Engineer: The starting design is a nanobody against the bacterial cell division protein ZapA. How does it sit?

Target: MPVARVEITINHRKYPVVCDDGQEGRVQELANFVDNRAQQISNAAPGSSDAIVMALTTLMVADELFEQKRQASAKNGDATPTAANDDLTDQAVEAVEYLTRRVAAIADSMEAP

Starting nanobody: QVQLQESGGGLVQAGGSLRLSCAASGSTSGIGYMGWYRQAPGKEREQVAGINSDGGTNYADSVKGRFTISRDNDTVYLQMNSLKPEDTAVYYCAAWQRSAEDYYKYYKYWGQGTQVTVSS

The two are predicted to dock like this:
Amino acid sequence: MPVARVEITINHRKYPVVCDDGQEGRVQELANFVDNRAQQISNAAPGSSDAIVMALTTLMVADELFEQKRQASAKNGDATPTAANDDLTDQAVEAVEYLTRRVAAIADSMEAP
Amino acid sequence: QVQLQESGGGLVQAGGSLRLSCAASGSTSGIGYMGWYRQAPGKEREQVAGINSDGGTNYADSVKGRFTISRDNDTVYLQMNSLKPEDTAVYYCAAWQRSAEDYYKYYKYWGQGTQVTVSS
Repeated sequence: MPVARVEITINHRKYPVVCDDGQEGRVQELANFVDNRAQQISNAAPGSSDAIVMALTTLMVADELFEQKRQASAKNGDATPTAANDDLTDQAVEAVEYLTRRVAAIADSMEAP
Repeated sequence: QVQLQESGGGLVQAGGSLRLSCAASGSTSGIGYMGWYRQAPGKEREQVAGINSDGGTNYADSVKGRFTISRDNDTVYLQMNSLKPEDTAVYYCAAWQRSAEDYYKYYKYWGQGTQVTVSS
């Protein structure tokens, strides 16, 4: 598959990211979403390391995902989850897992003595 | 299919301002991210600014503080203040639309471009 290179900014740091060609806008969209939360946490916890800010940002995003799942189930009023809810949940989980792996790798490189 | 039409380019003296517009038309459902890019002669196209449907934004360092991106539904704007000769380029609007059939597939669309020329 052809690939694209995208530079994203999260919490004032630039990250080169490789994605499939045509996915540049999705990556930027996700980066803007994550950056918004990272800035909120950084402002609320001044002096925290970038690794801690990103870990808390990941938890915040995961919490939003779980809340969205709860609201979607309640809105449908169905005791049995629908396939559409399961598909959206799986896609959101995959996105969070991808970002979590990137944050962990970055935190390890920054905390190295 | 989505069609993007830019407008608002032109000639302006250094220090001046311009406002670019880009309207998306056609089957625009699912456009999540729109942005402005520019290409000067002999250079690669570069990102200028982008905006999510919920208002989250990003900017190139070279334009931060001078340019402001904004969005109203499927129309995106770029307010360009304190223009410099280095800002001379063809400016392109771009949009990414999520496939209804495949979550990981996006369709990318480009406008025809609008020329911005900043004279000293």

Analyst: It lies along a ZapA helix and the preceding loop. Nanobody Tyr33 and Trp96 pack around target Gly25, while Asn52 and Asn58 hydrogen-bond to target Asn32. Binder Lys108 pairs with ZapA's Asp21 and Glu24, and binder Asp61 with its Lys14. Numbering is sequential along each chain. Every structure and outcome here is computed, not measured.

Engineer: Take Tyr103→Asp/Tyr104→Arg in CDR3. Tyr103 grazes target Arg26, and Tyr104's backbone bonds to Gln23.

Analyst: The pair is predicted to improve binding and becomes the template, the design to build on and compare against. Asp103's backbone bonds to target Arg26, Arg104 packs against it, and binder Tyr106 takes over the Gln23 bond. The loop may sit better, though neither mutation can be credited alone.

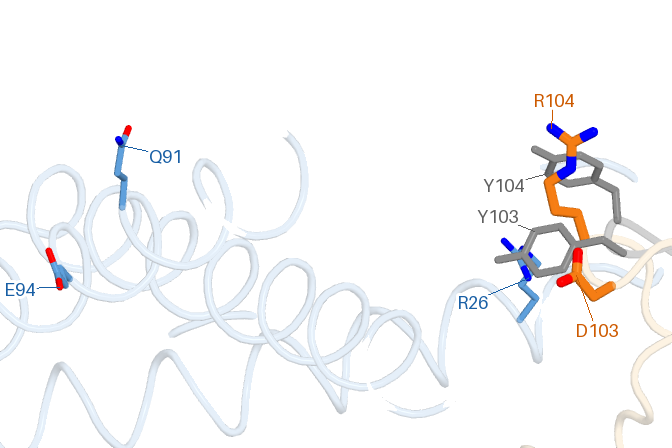
Tyr103→Asp/Tyr104→Arg with target Arg26, Gln91 and Glu94, showing old side chains in gray, new ones in orange and target residues in blue. The close-ups each come from a single predicted structure, whose polar contacts are dashed; the description keeps to bonds found in a majority of the models.

Engineer: What about Gly50→Ser/Asn52→Val/Tyr106→Ser? In CDR2, Gly50 brushes target Asn32, and Asn52 bonds to Glu29 and Asn32. Tyr106 contacts ZapA's Gln23, Gly25, Arg26 and Glu29.

Analyst: Predicted affinity is far lower, and no reliable pose emerges. Valine cannot make asparagine's side-chain hydrogen bonds, a plausible cause, but the serines may contribute.

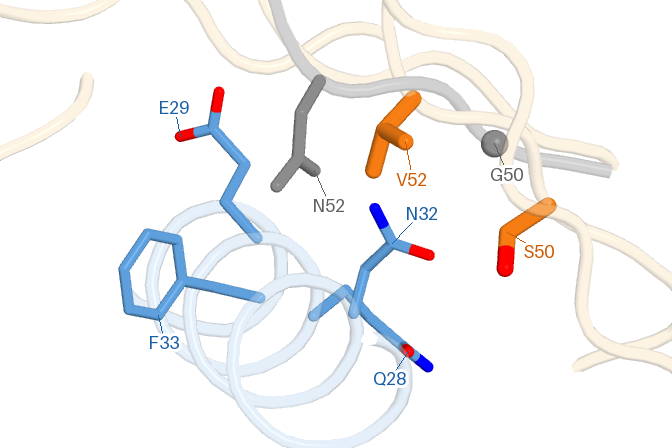
Gly50→Ser and Asn52→Val with target Gln28, Glu29, Asn32 and Phe33.

Engineer: And Trp96→Asn? This CDR3 tryptophan lies against target Glu24 and Gly25 and bonds to Gly22's backbone.

Analyst: That alone is predicted to impair binding severely, leaving the placement uncertain. Glycine exposes the helix surface to a broad ring, which a small amide probably cannot replace.

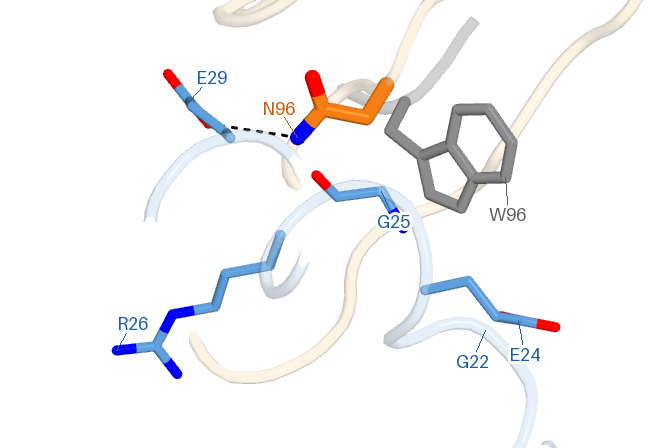
Trp96→Asn with target Gly22, Glu24, Gly25, Arg26 and Glu29.

Engineer: Consider Gly56→Leu/Lys105→Arg/Tyr106→Asp. Gly56's backbone bonds to target Asn32, Lys105 skims Gln23, and Tyr106 still covers Gly25 and Arg26, bonding to Gln23 and Glu29.

Analyst: This mutant scores above the template and replaces it. Leu56 packs against target Asn32 and Asn36, Arg105 meets Gly22, and Asp106 bonds to Gly22 backbone to backbone. Binder Gln47 and Trp96 each lose a hydrogen bond. Leucine's wider coverage of the helix may help, but its effect isn't isolated.

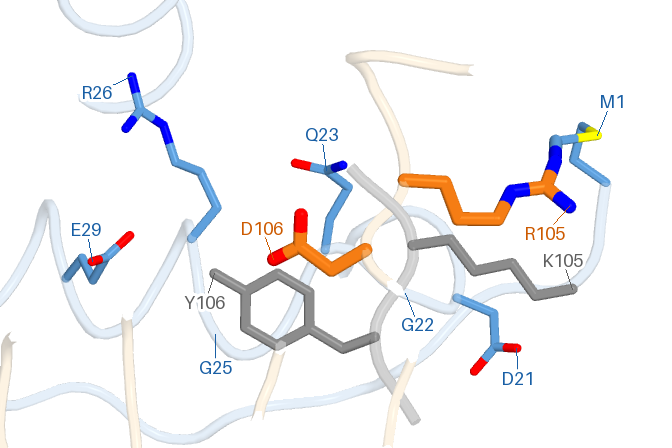
Lys105→Arg and Tyr106→Asp with target Gly22, Gln23, Gly25, Arg26 and Glu29.

Engineer: How does Asn58→Gln/Asp103→Tyr fare? CDR2's Asn58 packs and hydrogen-bonds with target Asn32, while Asp103 now only grazes Gln23.

Analyst: It is expected to reduce affinity sharply. Gln58 still touches target Asn32 but loses the bond, and Tyr103 hardly reaches Arg26. Glutamine's extra carbon probably misplaces the amide.

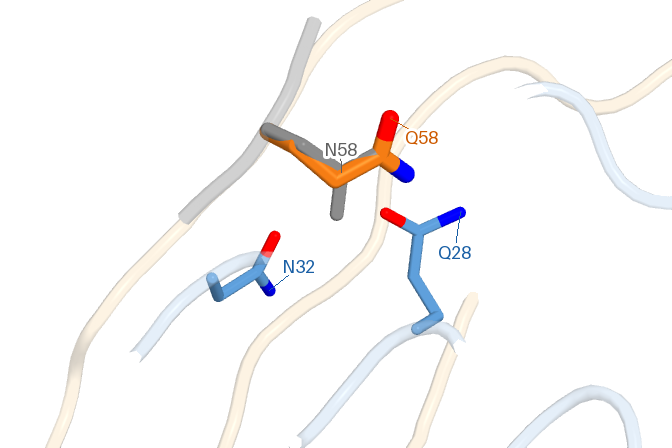
Asn58→Gln with target Gln28 and Asn32.

Engineer: Next is Leu56→Phe/Arg104→Leu/Asp106→Trp. Leu56 rests on target Asn32 and Asn36, and the backbones of Arg104 and Asp106 bond to Gln23 and Gly22, respectively.

Analyst: These are predicted to weaken binding. Phe56 keeps the same partners, Leu104 makes little contact, and Trp106 packs against target Arg26 and Glu29, its backbone bonding to Gln23. The contacts don't clearly explain the drop.

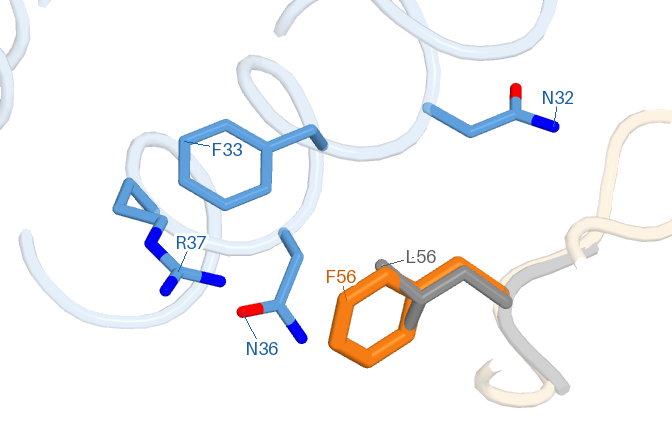
Leu56→Phe with target Asn32, Phe33, Asn36 and Arg37.

Engineer: What does Lys108→Arg do? This CDR3 lysine forms salt bridges with target Asp21 and Glu24.

Analyst: Predicted affinity is higher, so this becomes the template. Arg108 keeps the bridges and packs against target Gly22. Trp96 regains its Gly22 bond, and the backbone bonds of Arg104 and Asp106 shift to Arg26 and Gln23. Arginine's broad charged group likely spans the acidic patch better.

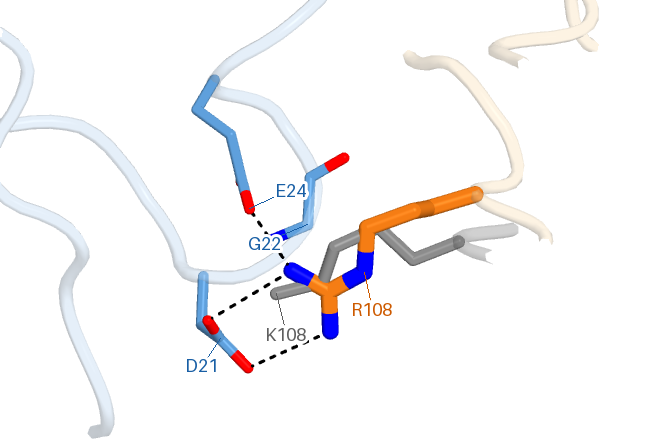
Lys108→Arg with target Asp21, Gly22 and Glu24.

Engineer: Now Gly32→His/Leu56→Ser/Asp106→Gln. CDR1's Gly32 brushes target Glu29, and Leu56 covers Asn32 and Asn36. Asp106 bonds to Gln23 and lies against Arg26, near the like-charged Glu29.

Analyst: The mutant scores below the template. His32 stays peripheral and Gln106 gains a bond to target Glu29, but Ser56 no longer reaches Asn36. The lost packing may outweigh the relief of charge repulsion.

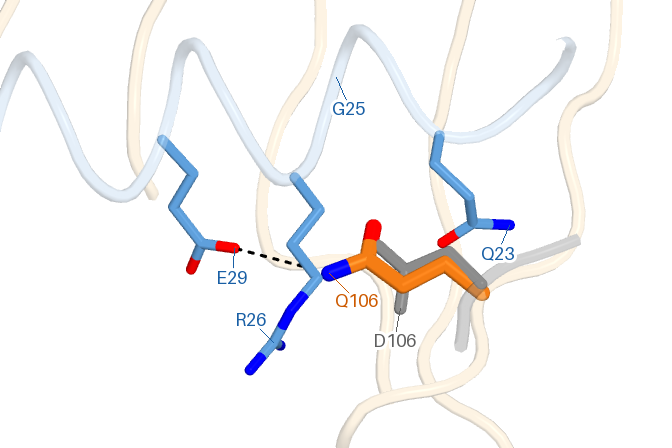
Asp106→Gln with target Gln23, Gly25, Arg26 and Glu29.

Engineer: And Arg104→Asp/Arg108→Tyr? Arg104's backbone bonds to target Arg26, while Arg108 bridges Asp21 and Glu24.

Analyst: Together they are predicted to weaken binding greatly, with no dependable pose. Tyrosine cannot form salt bridges, and both mutations remove positive charge near an acidic surface, which probably matters.

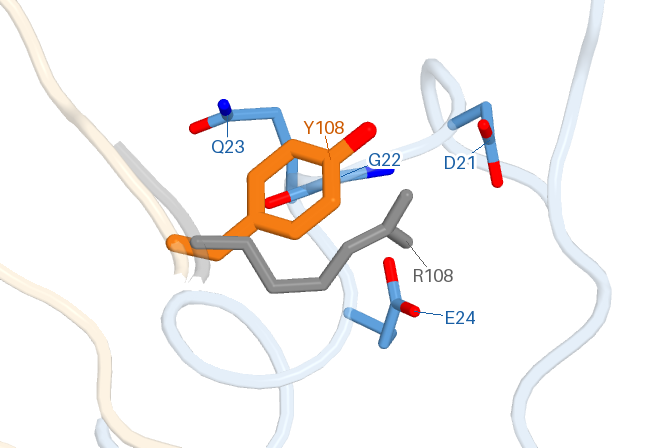
Arg108→Tyr laid onto the template's pose, with target Asp21, Gly22, Gln23 and Glu24.

Engineer: Take Asp103→Tyr/Arg104→Tyr/Arg108→Lys. Asp103 has no stable partner, Arg104 bonds to target Arg26, and Arg108 contacts Asp21, Gly22 and Glu24.

Analyst: Predicted affinity is lower. Tyr103's backbone takes over the Arg26 bond, and Tyr104 makes only glancing contact. Lys108 keeps the bridges but leaves target Gly22, and Asp106 loses its Gln23 bond. This fits a preference for arginine at 108. The milder drop also suggests that Asn58→Gln did most of the harm when paired with Asp103→Tyr.

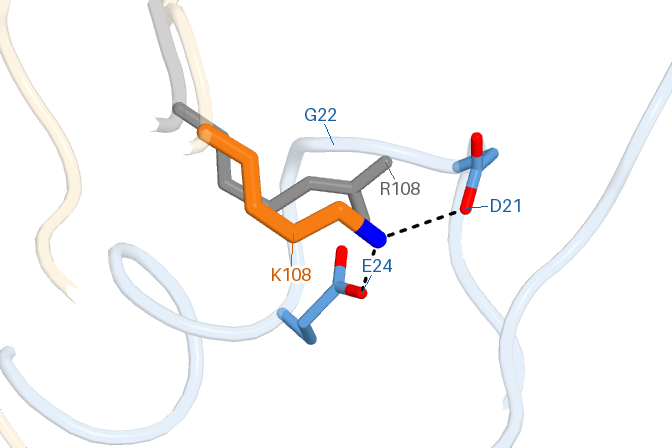
Arg108→Lys with target Asp21, Gly22 and Glu24.

Engineer: What about Asp106→Tyr/Arg108→Lys? Asp106 touches target Gln23 and Arg26, and Arg108 sits on the acidic patch.

Analyst: That scores far below the template. Tyr106 packs against target Arg26 without the Gln23 bond, and Lys108 again bridges the acids but misses Gly22. Tyrosine may suit this loop less than aspartate does, though the contacts hardly explain so large a fall.

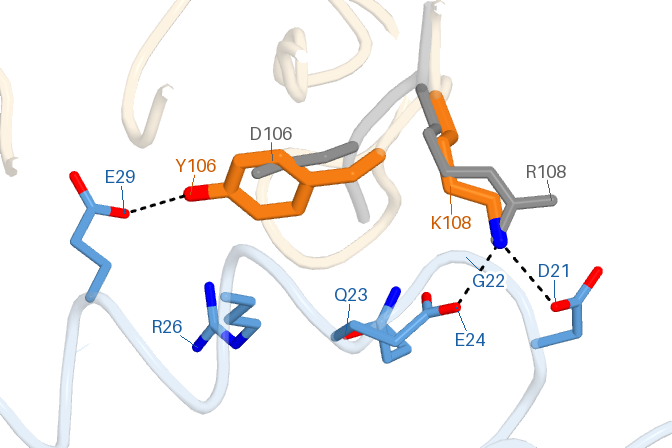
Asp106→Tyr/Arg108→Lys with target Asp21, Gly22, Gln23, Glu24, Arg26 and Glu29.

Engineer: And Arg104→Leu alone, where the backbone bonds to target Arg26?

Analyst: Predicted affinity is about the same, so the template stays. Leu104 only skims target Gln23 and Arg26, while binder Asp106 gains a salt bridge to Arg26, perhaps compensating. The earlier drop with Leu104 therefore more likely came from Phe56 or Trp106.

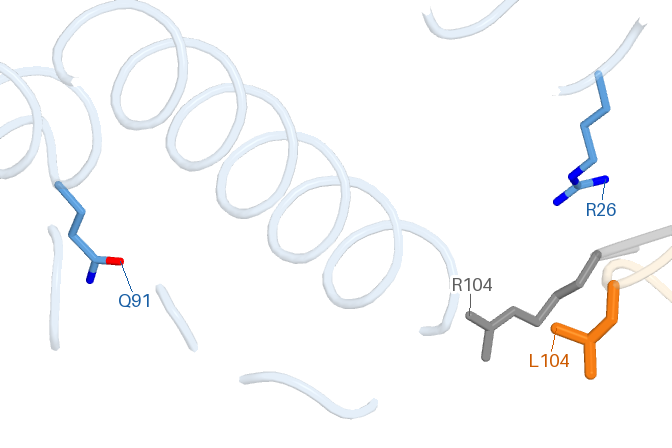
Arg104→Leu with target Arg26 and Gln91.

Engineer: Consider Trp96→Tyr/Arg108→Asn. Trp96 contacts target Gly22, Glu24 and Gly25, and Arg108 pairs with Asp21 and Glu24.

Analyst: The pair is predicted to impair binding substantially. Tyr96 shifts toward target Gly25 and Arg26, losing the Gly22 bond. Asn108 bonds to Gly22's backbone but makes no salt bridges. Either loss could loosen CDR3, whose backbone bonds from 104 and 106 also disappear.

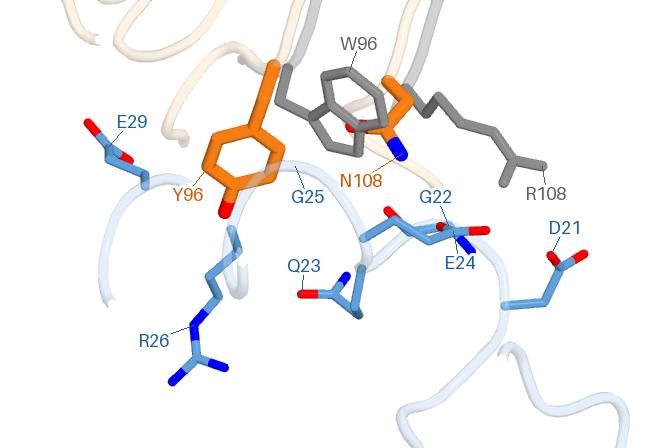
Trp96→Tyr/Arg108→Asn with target Asp21, Gly22, Glu24, Gly25 and Arg26.

Engineer: How about Arg98→Glu? This CDR3 arginine bridges to target Glu29 but sits near the positive Arg26.

Analyst: It scores level with the template and isn't kept. Glu98 has no lasting target contact. Losing an attraction and a repulsion together may roughly cancel.

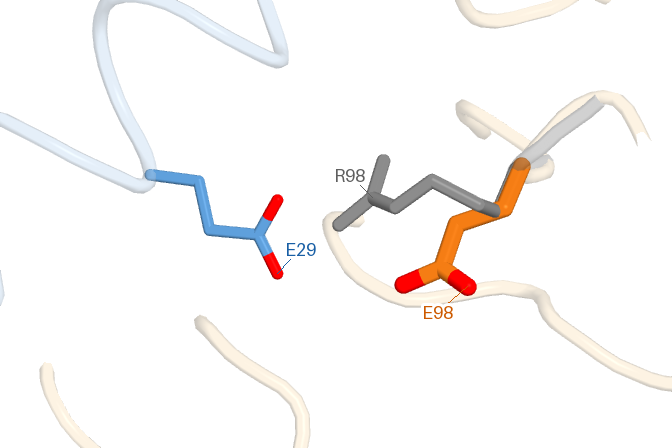
Arg98→Glu with target Glu29.

Engineer: Take Gly32→Gln/Tyr33→Arg/Asn58→Tyr. Gly32 grazes target Glu29, its CDR1 neighbor Tyr33 packs against Gly25, Gln28 and Glu29, and Asn58 bonds to Gln28 and Asn32.

Analyst: Expected affinity is much lower, and the complex cannot be placed reliably. Removing both a flat ring and a short amide plausibly undermines the fit to the helix, but their shares can't be separated.

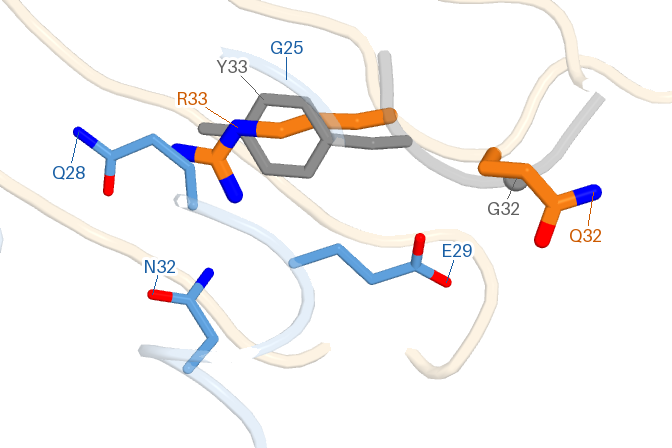
Gly32→Gln and Tyr33→Arg with target Gly25, Gln28, Glu29 and Asn32.

Engineer: And Arg105→Gln? Arg105 now just brushes target Asp20 and Gln23.

Analyst: Predicted binding is essentially unchanged, and the template stands. Gln105 only grazes target Gln23, so the charge seems dispensable at this edge.

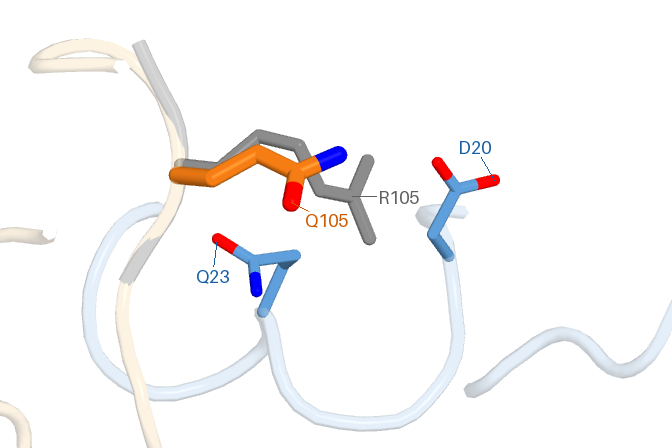
Arg105→Gln with target Asp20 and Gln23.

Engineer: Which design comes out best overall?

Analyst: The one carrying Gly56→Leu/Tyr103→Asp/Tyr104→Arg/Lys105→Arg/Tyr106→Asp/Lys108→Arg. Its predicted affinity is far higher than the starting design's, and its interface is modelled with confidence.

Final nanobody: QVQLQESGGGLVQAGGSLRLSCAASGSTSGIGYMGWYRQAPGKEREQVAGINSDGLTNYADSVKGRFTISRDNDTVYLQMNSLKPEDTAVYYCAAWQRSAEDDRRDYRYWGQGTQVTVSS

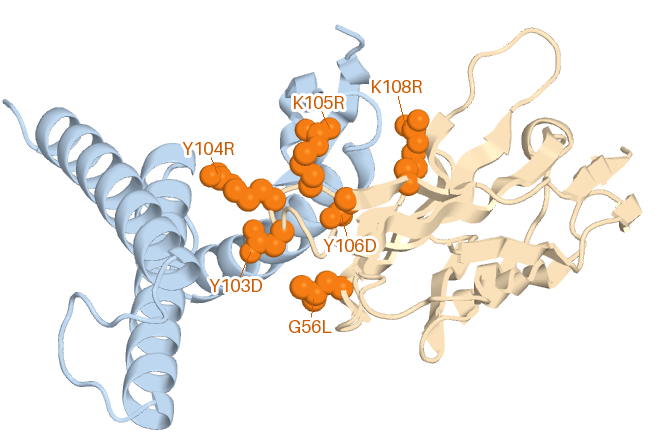
The whole final complex, with ZapA in pale blue, the nanobody in pale orange and side chains that differ from the start as orange spheres.

Engineer: So what does ZapA want from a binder?

Analyst: The predictions favor a broad tryptophan at 96 over target Glu24 and Gly25, and a positive side chain at 108, preferably arginine, for Asp21 and Glu24. Single mutations support both.

Combined mutations give less certain support for the rest: aromatic Tyr33 against the helix, short amides at 52 and 58 bonding to target Asn32, leucine at 56 reaching Asn36, and aspartate at 106 beside Arg26. Binder Asp61 pairs with target Lys14, though its contribution is untested. Positions 98, 104 and 105 each tolerate a substitution.

The predictions argue against shrinking Trp96, removing the charge at 108, lengthening Asn58 or placing a large aromatic at 106. An extra contact alone is no guarantee of stronger predicted binding.